Engineer: The target is a DUF2267 domain-containing protein from Halostagnicola: MERDEFYQTVEQRAELADREDAVDATRAVVRTLGEQLETDDAQRLHGELPEGIGDELTEGSDDERLSGEEFNQRIEKRATRVDTGDAETVAVAVVTTLLEHVDETERERLLERLEAFGYDELLEDIEAIDAG

The starting binder is a nanobody, numbered sequentially along its chain: QVQLQESGGGLVQAGGSLRLSCAASGSLSGINIMGWYRQAPGKEREFVATIFVTGRTIYADSVKGRFTISRDNAKNTVYLQMNSLKPEDTAVYYCAVLDLLLLLLGRRERYWGQGTQVTVSS

Computed backbone of the complex, before any changes:
């Protein structure tokens, strides 16, 4: 997928006003995602992403653990055109587009990592329902 | 909007088996987590089982070893094979879908099916 096609897909999914909004949102989300990846993981994904987008992923890689609120706050702070409600929408659009862009092996690896984070969140949610 | 179509409920004798199905359709974005919950009369809704898109599973202790969850990603369909059924399994069973990416962002809103009755007689 070329860079322009990546941005177009994000623009359509998040219903953004123009390409400049999609570029800004993509950089904010990809940079924040990259901070949660180890350097080796970020480098492998970089090789499958368009130039510029892959660079944002690797620039800040730090294997950091962020809450959903912290993740959204960083996106909102980094983007000039996204507020808190829009941050969730653009994050979903960008991460989904990224997952579709990479090959199946790297997609599976990224999904396993995201699911590991989601497993912990879901266990808390399940315990709340059962305790009800 | 996401639509969930459940099937497979019914009346069965203790020790018997049933297989539930639930197909998801509509604008379900990205990566989803599919699962089953149940609610017996006069009780709170409780978790039964869930399955991630990669096949990772979680089961409630009360059904572990008797129930098996599976999914067909191409059809966006989740199944629950229920074996060795007990009267205590009698409940309305609800299909649920949760977006993984929204979950990671702190949103726990589920799309719910309308439920299917499972009745296990003594």
């Amino acid at each position: 997928m070329e860079r322009d096609e990546f941005y177009q897909t994000v623009e359509q999914r998040a219903e953004l006003a123009d390409r400049e909004d999609a570029v800004d949102a993509t950089r904010a989300v990809v940079r924040t995602l990259g901070e949660q990846l180890e350097t080796d993981d970020a480098q492998r994904l970089h090789g499958e992403l368009p130039e510029g987008i892959g660079d944002e992923l690797t620039e800040g890689s730090d294997d950091e653990r962020l809450s959903g609120e912290e993740f959204n706050q960083r996106i909102e702070k980094r983007a000039t055109r996204v507020d808190t409600g829009d941050a969730e929408t653009v994050a979903v659009a960008v991460v989904t587009t990224l997952l579709e862009h990479v090959d199946e092996t790297e997609r599976e690896r990224l999904l396993e990592r995201l699911e590991a984070f989601g497993y912990d969140e879901l266990l808390e949610d399940i315990e709340a329902i059962d305790a009800g | 909007q996401v639509q969930l179509q459940e099937s497979g409920g019914g009346l069965v004798q203790a020790g018997g088996s049933l297989r539930l199905s639930c197909a998801a359709s509509g604008s379900l974005s990205g990566i989803n987590i599919m699962g089953w919950y149940r609610q017996a009369p006069g009780k709170e809704r409780e978790f039964v089982a869930t399955i991630f898109v990669t096949g990772r599973t979680i089961y409630a202790d009360s059904v572990k070893g008797r129930f098996t969850i599976s999914r067909d990603n191409a059809k966006n369909t989740v199944y629950l094979q229920m074996n060795s059924l007990k009267p205590e399994d009698t409940a309305v069973y609800y299909c649920a879908v949760l977006d993984l990416l929204l979950l990671l962002l702190g949103r726990r809103e589920r799309y719910w099916g309308q439920g299917t009755q499972v009745t296990v007689s003594s």

How does it sit?

Analyst: Against the target's helices. CDR1 meets target Leu99 and Leu111, and CDR2 lies around target Glu115 and Tyr119. In CDR3, a run of leucines covers a largely hydrophobic surface, while arginines pair with target Glu88, Glu121 and Asp125. All structures and binding changes here are computed, not measured.

Engineer: With alanine in place of binder Leu102, how does binding compare with the start?

Analyst: It is predicted to be far worse. Leucine rests against target Val92, and alanine may be too short to reach it. The mutant has no reliable pose to confirm that.

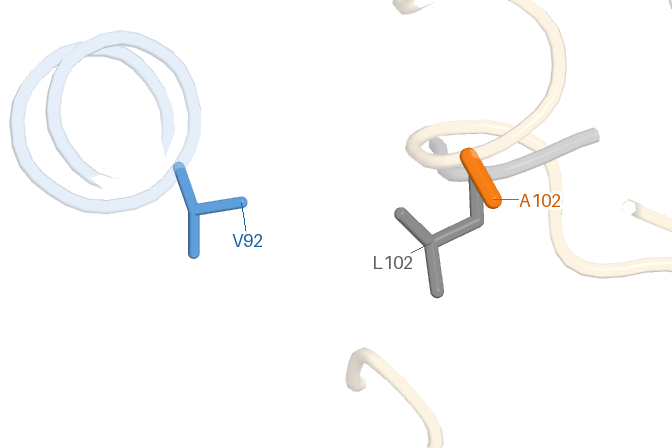
Alanine in place of Leu102 near target Val92, with the old side chain gray, the new one orange and target residues blue. Here and below, any dashes link polar atoms that lie close in one sampled model; some don't hold up in repeat predictions, and the text doesn't count them.

Engineer: What happens with isoleucine in place of binder Val53 and arginine in place of Leu98?

Analyst: Predicted binding goes down. Position 53 keeps its contact with target Leu111 and its backbone hydrogen bond to Glu115. Arginine trades a faint touch on target Leu122 for a salt bridge with Asp125. These contacts don't explain the loss.

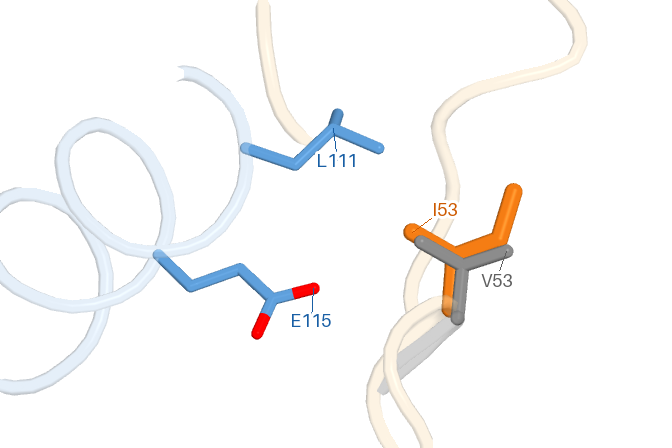
Isoleucine in place of Val53, with target Leu111 and Glu115.

Engineer: Any penalty from isoleucine in place of binder Leu102?

Analyst: Yes, a predicted penalty. Leucine sits against target Val92, whereas isoleucine only grazes it and Glu88. Both are hydrophobic, so shape probably matters.

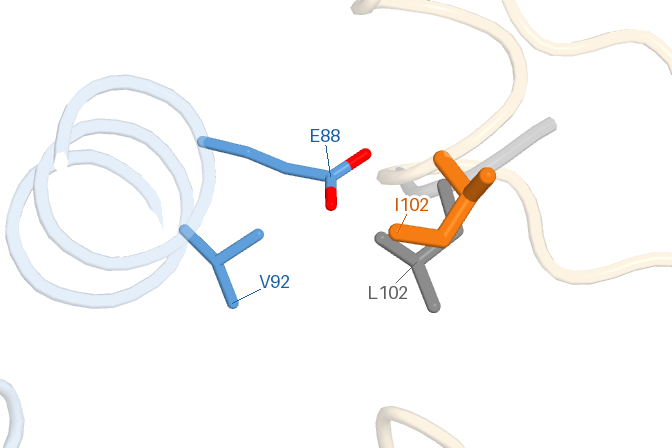
Isoleucine in place of Leu102, with target Glu88 and Val92.

Engineer: Tighter or looser with leucine in place of binder Ser29 and tyrosine in place of Leu101?

Analyst: Much looser, as modelled. Position 29 goes from no lasting contact to brushing target Val92, and tyrosine retains leucine's contacts with target Val92 and Val95. The ring may fit poorly, but neither substitution can be blamed alone.

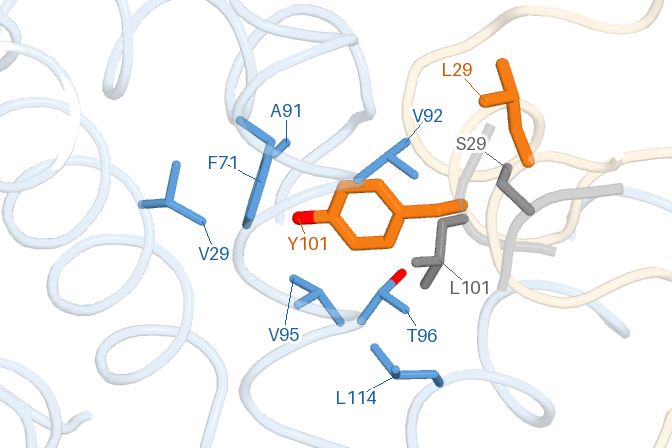
Tyrosine in place of Leu101 and leucine in place of Ser29, around target Val92, Val95 and Thr96.

Engineer: Is leucine in place of binder Arg56, with tyrosine in place of Arg110, worth pursuing?

Analyst: Yes, it is predicted to bind better. Arg56 only skims target Glu112, Glu115 and Tyr119, while leucine settles against Tyr119. Position 110 gives up its salt bridge to target Asp125 for light contact there and at Leu122. Better hydrophobic packing may outweigh that loss, though the two effects aren't separated. This mutant becomes the current lead.

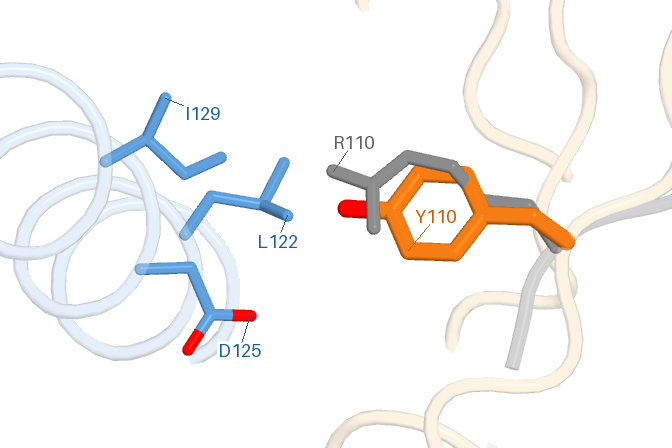
Tyrosine in place of Arg110, with target Leu122, Asp125 and Ile129.

Engineer: Does tryptophan in place of binder Leu105 bring stronger binding than the current lead's?

Analyst: Yes, stronger binding is predicted. Leucine contacts target Phe71, Glu88 and Ala91. Tryptophan keeps Phe71 and Ala91, reaches Val95 and Leu114, and makes a backbone hydrogen bond to Asn72. Binder Leu101 also picks up target Thr96, while binder Arg107 loses its salt bridge to target Glu88. The broad ring probably fills this hydrophobic patch better, and it is carried forward.

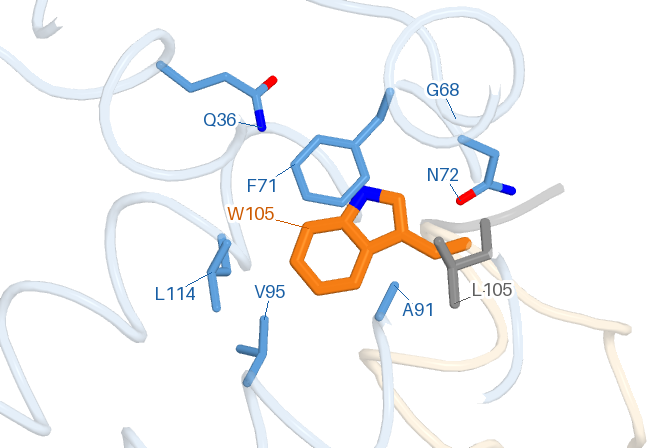
Tryptophan in place of Leu105, among target Phe71, Asn72, Ala91, Val95 and Leu114.

Engineer: How does isoleucine in place of binder Phe52 compare with the current lead?

Analyst: Its predicted binding is far worse. Phenylalanine lies across target Glu115, Gly118, Tyr119 and Leu122. Isoleucine branches close to the backbone and may fit awkwardly, but the mutant can't be placed with confidence.

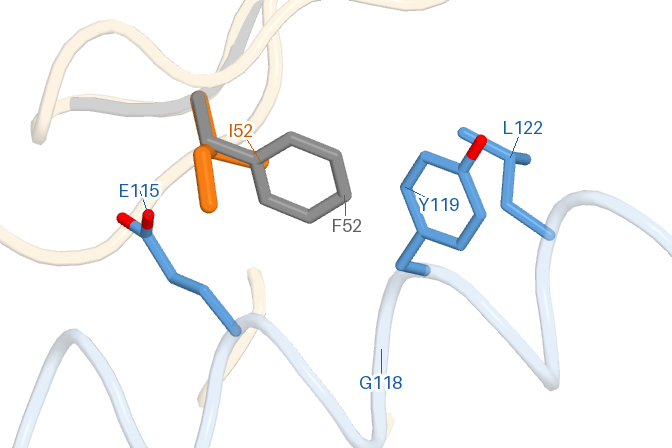
Isoleucine in place of Phe52, laid onto the earlier design's pose, with target Glu115, Gly118, Tyr119 and Leu122.

Engineer: What happens with glycine in place of that same Phe52?

Analyst: Binding is expected to fall sharply. The ring's packing gives way to just a backbone hydrogen bond with target Tyr119. Other contacts form, including binder Ile33 with that tyrosine, but binder Trp105 loses target Leu114. Removing the side chain probably leaves a costly gap.

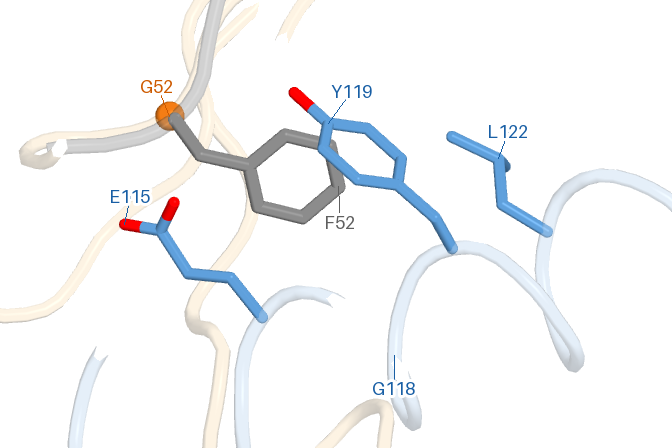
Glycine in place of Phe52, with target Glu115, Gly118, Tyr119 and Leu122.

Engineer: Any penalty from valine in place of binder Ile58?

Analyst: Essentially none predicted, and no bonus either. Valine keeps target Tyr119 but no longer reaches Leu123, suggesting that contact is dispensable. The current lead stands.

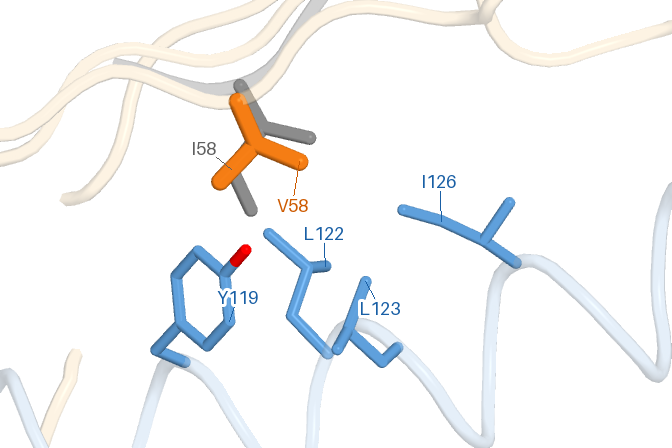
Valine in place of Ile58, with target Tyr119, Leu122, Leu123 and Ile126.

Engineer: Tighter or looser with leucine in place of binder Phe52?

Analyst: Neither, really, in the prediction. Leucine holds target Glu115, Tyr119 and Leu122, dropping Gly118, while nearby contacts come and go. It branches farther out than isoleucine, which may let it mimic the ring. Phe52 stays.

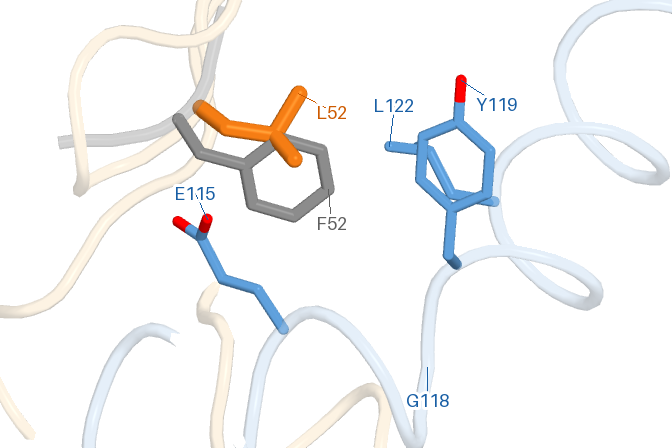
Leucine in place of Phe52, with target Glu115, Gly118, Tyr119 and Leu122.

Engineer: Is phenylalanine in place of binder Gly106 worth pursuing?

Analyst: No, computed binding is much worse. Glycine hardly meets target Glu88, and the mutant has no dependable pose. The loop may need glycine's small size or backbone freedom.

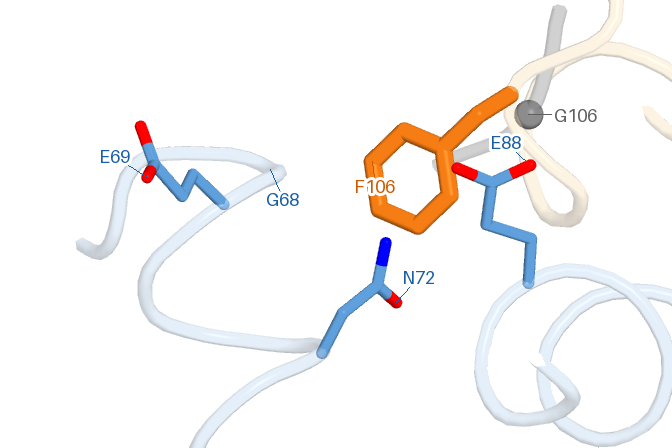
Phenylalanine in place of Gly106, laid onto the earlier design's pose, with target Gly68, Glu69, Asn72 and Glu88.

Engineer: Does tryptophan in place of binder Gly30 strengthen binding?

Analyst: Yes, modelled binding is stronger. Glycine makes no consistent contact, whereas tryptophan lies against target Leu99, Glu100, Arg107 and Leu111 and hydrogen-bonds to Glu100. Target Thr96 passes from binder Leu101 to Ile31. The indole likely helps by covering new surface while offering its NH to the acid. It joins the current lead.

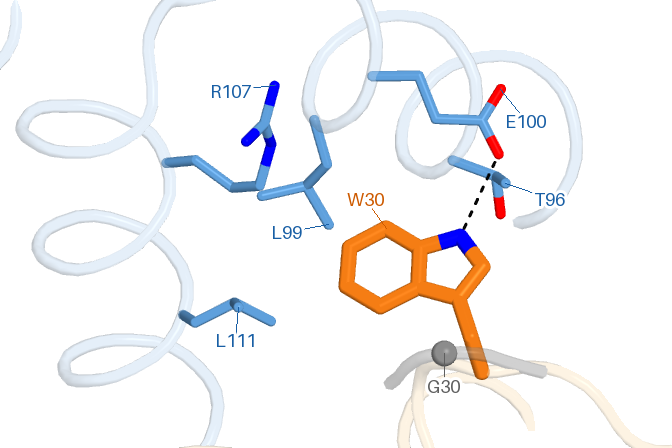
Tryptophan in place of Gly30, with target Thr96, Leu99, Glu100, Arg107 and Leu111.

Engineer: With valine in place of binder Ile58 and methionine in place of Leu98, how does binding compare?

Analyst: It is predicted to be comparable, and neither is kept. Valine again loses target Leu123, and position 98 swaps a marginal contact with target Leu122 for one with Asp125. Binder Leu56 also loses target Glu115, apparently at little cost.

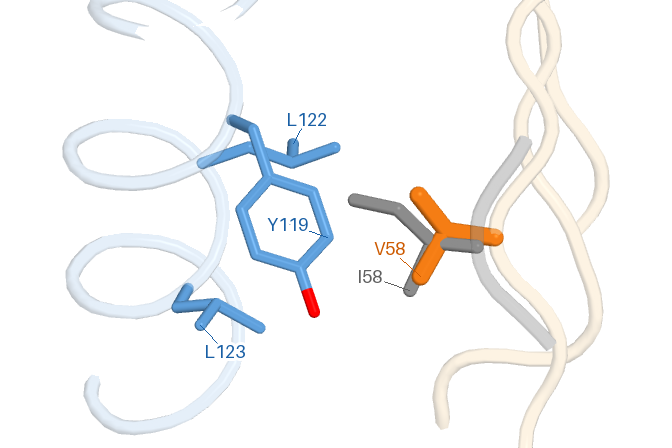
Valine in place of Ile58, with target Tyr119, Leu122 and Leu123.

Engineer: What happens with isoleucine in place of binder Leu103 and aspartate in place of Gly106?

Analyst: Predicted binding drops steeply. Isoleucine keeps target Glu121 but loses Gly118. Where glycine brushes target Glu88, aspartate instead brings a negative charge near Glu121. Binder Trp105 also shifts off target Val95. Repulsion or a distorted loop could be responsible, but either substitution may contribute.

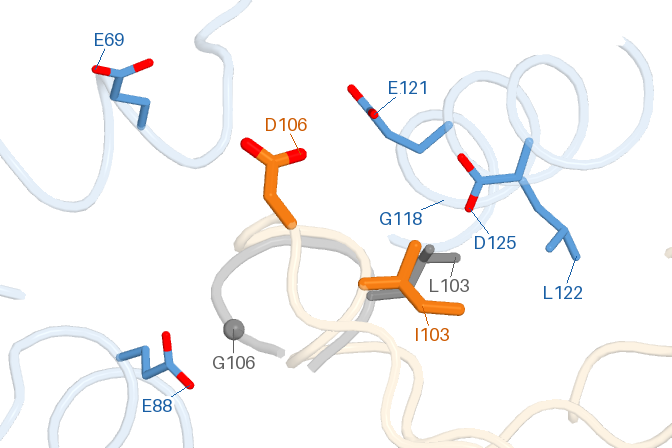
Isoleucine in place of Leu103 and aspartate in place of Gly106, around target Glu88, Gly118 and Glu121.

Engineer: Any penalty from phenylalanine in place of binder Leu103?

Analyst: No real penalty or bonus is predicted. The ring keeps target Gly118 and Glu121 and adds Leu122 and Asp125, but binder Arg108 stops packing against that aspartate. Gains and losses may cancel, and leucine stays.

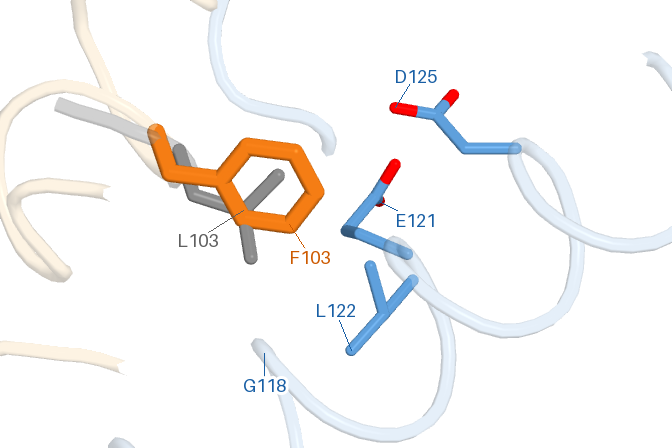
Phenylalanine in place of Leu103, with target Gly118, Glu121, Leu122 and Asp125.

Engineer: Tighter or looser with leucine in place of binder Ile31?

Analyst: Far looser, by prediction. Isoleucine contacts target Thr96 and Leu99, while leucine meets Leu114 instead. Next door, binder Trp30 loses target Glu100 and Arg107, hydrogen bond included. The altered branching seems to unseat the tryptophan.

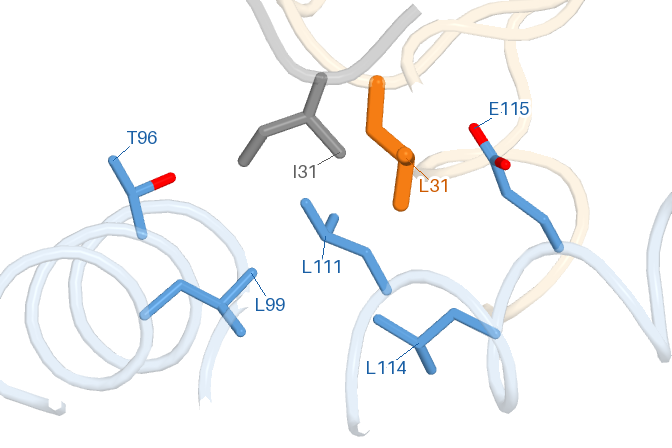
Leucine in place of Ile31, with target Thr96, Leu99 and Leu114.

Engineer: Which design is best overall?

Analyst: The one carrying Trp30, Leu56, Trp105 and Tyr110, which has a confidently modelled interface and is predicted to bind far better than the start: QVQLQESGGGLVQAGGSLRLSCAASGSLSWINIMGWYRQAPGKEREFVATIFVTGLTIYADSVKGRFTISRDNAKNTVYLQMNSLKPEDTAVYYCAVLDLLLLLWGRREYYWGQGTQVTVSS

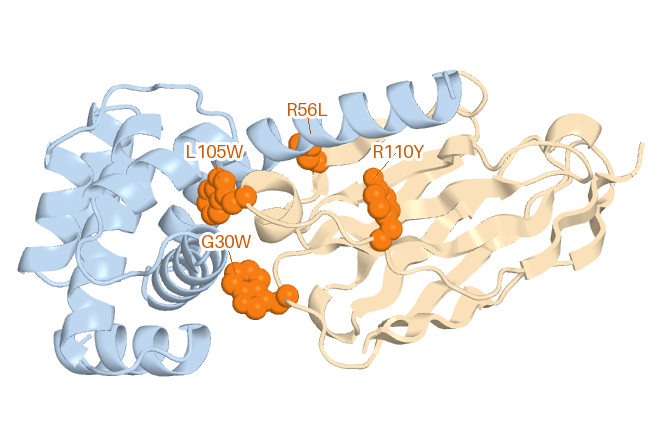
The final complex, with the target pale blue, the binder pale orange and side chains that differ from the start as orange spheres.

Engineer: So what does this target want from a binder?

Analyst: The predictions favor well-fitted hydrophobic side chains along its helices. That means tryptophan at binder position 30, supported by Ile31, and another at 105 against target Phe71 and Leu114. Binder position 52 takes phenylalanine or leucine, 102 does best with leucine, and Leu56 with Tyr110 is favored as a pair. Binder Val53 and Thr54 supply hydrogen bonds to target Glu115, and binder Arg108 pairs with target Glu121 and Asp125.

In the binder, valine at 58 and phenylalanine at 103 are tolerated. The predictions argue against stripping the side chain at 52 or 102, putting bulk or possibly negative charge at 106, and treating leucine and isoleucine as interchangeable.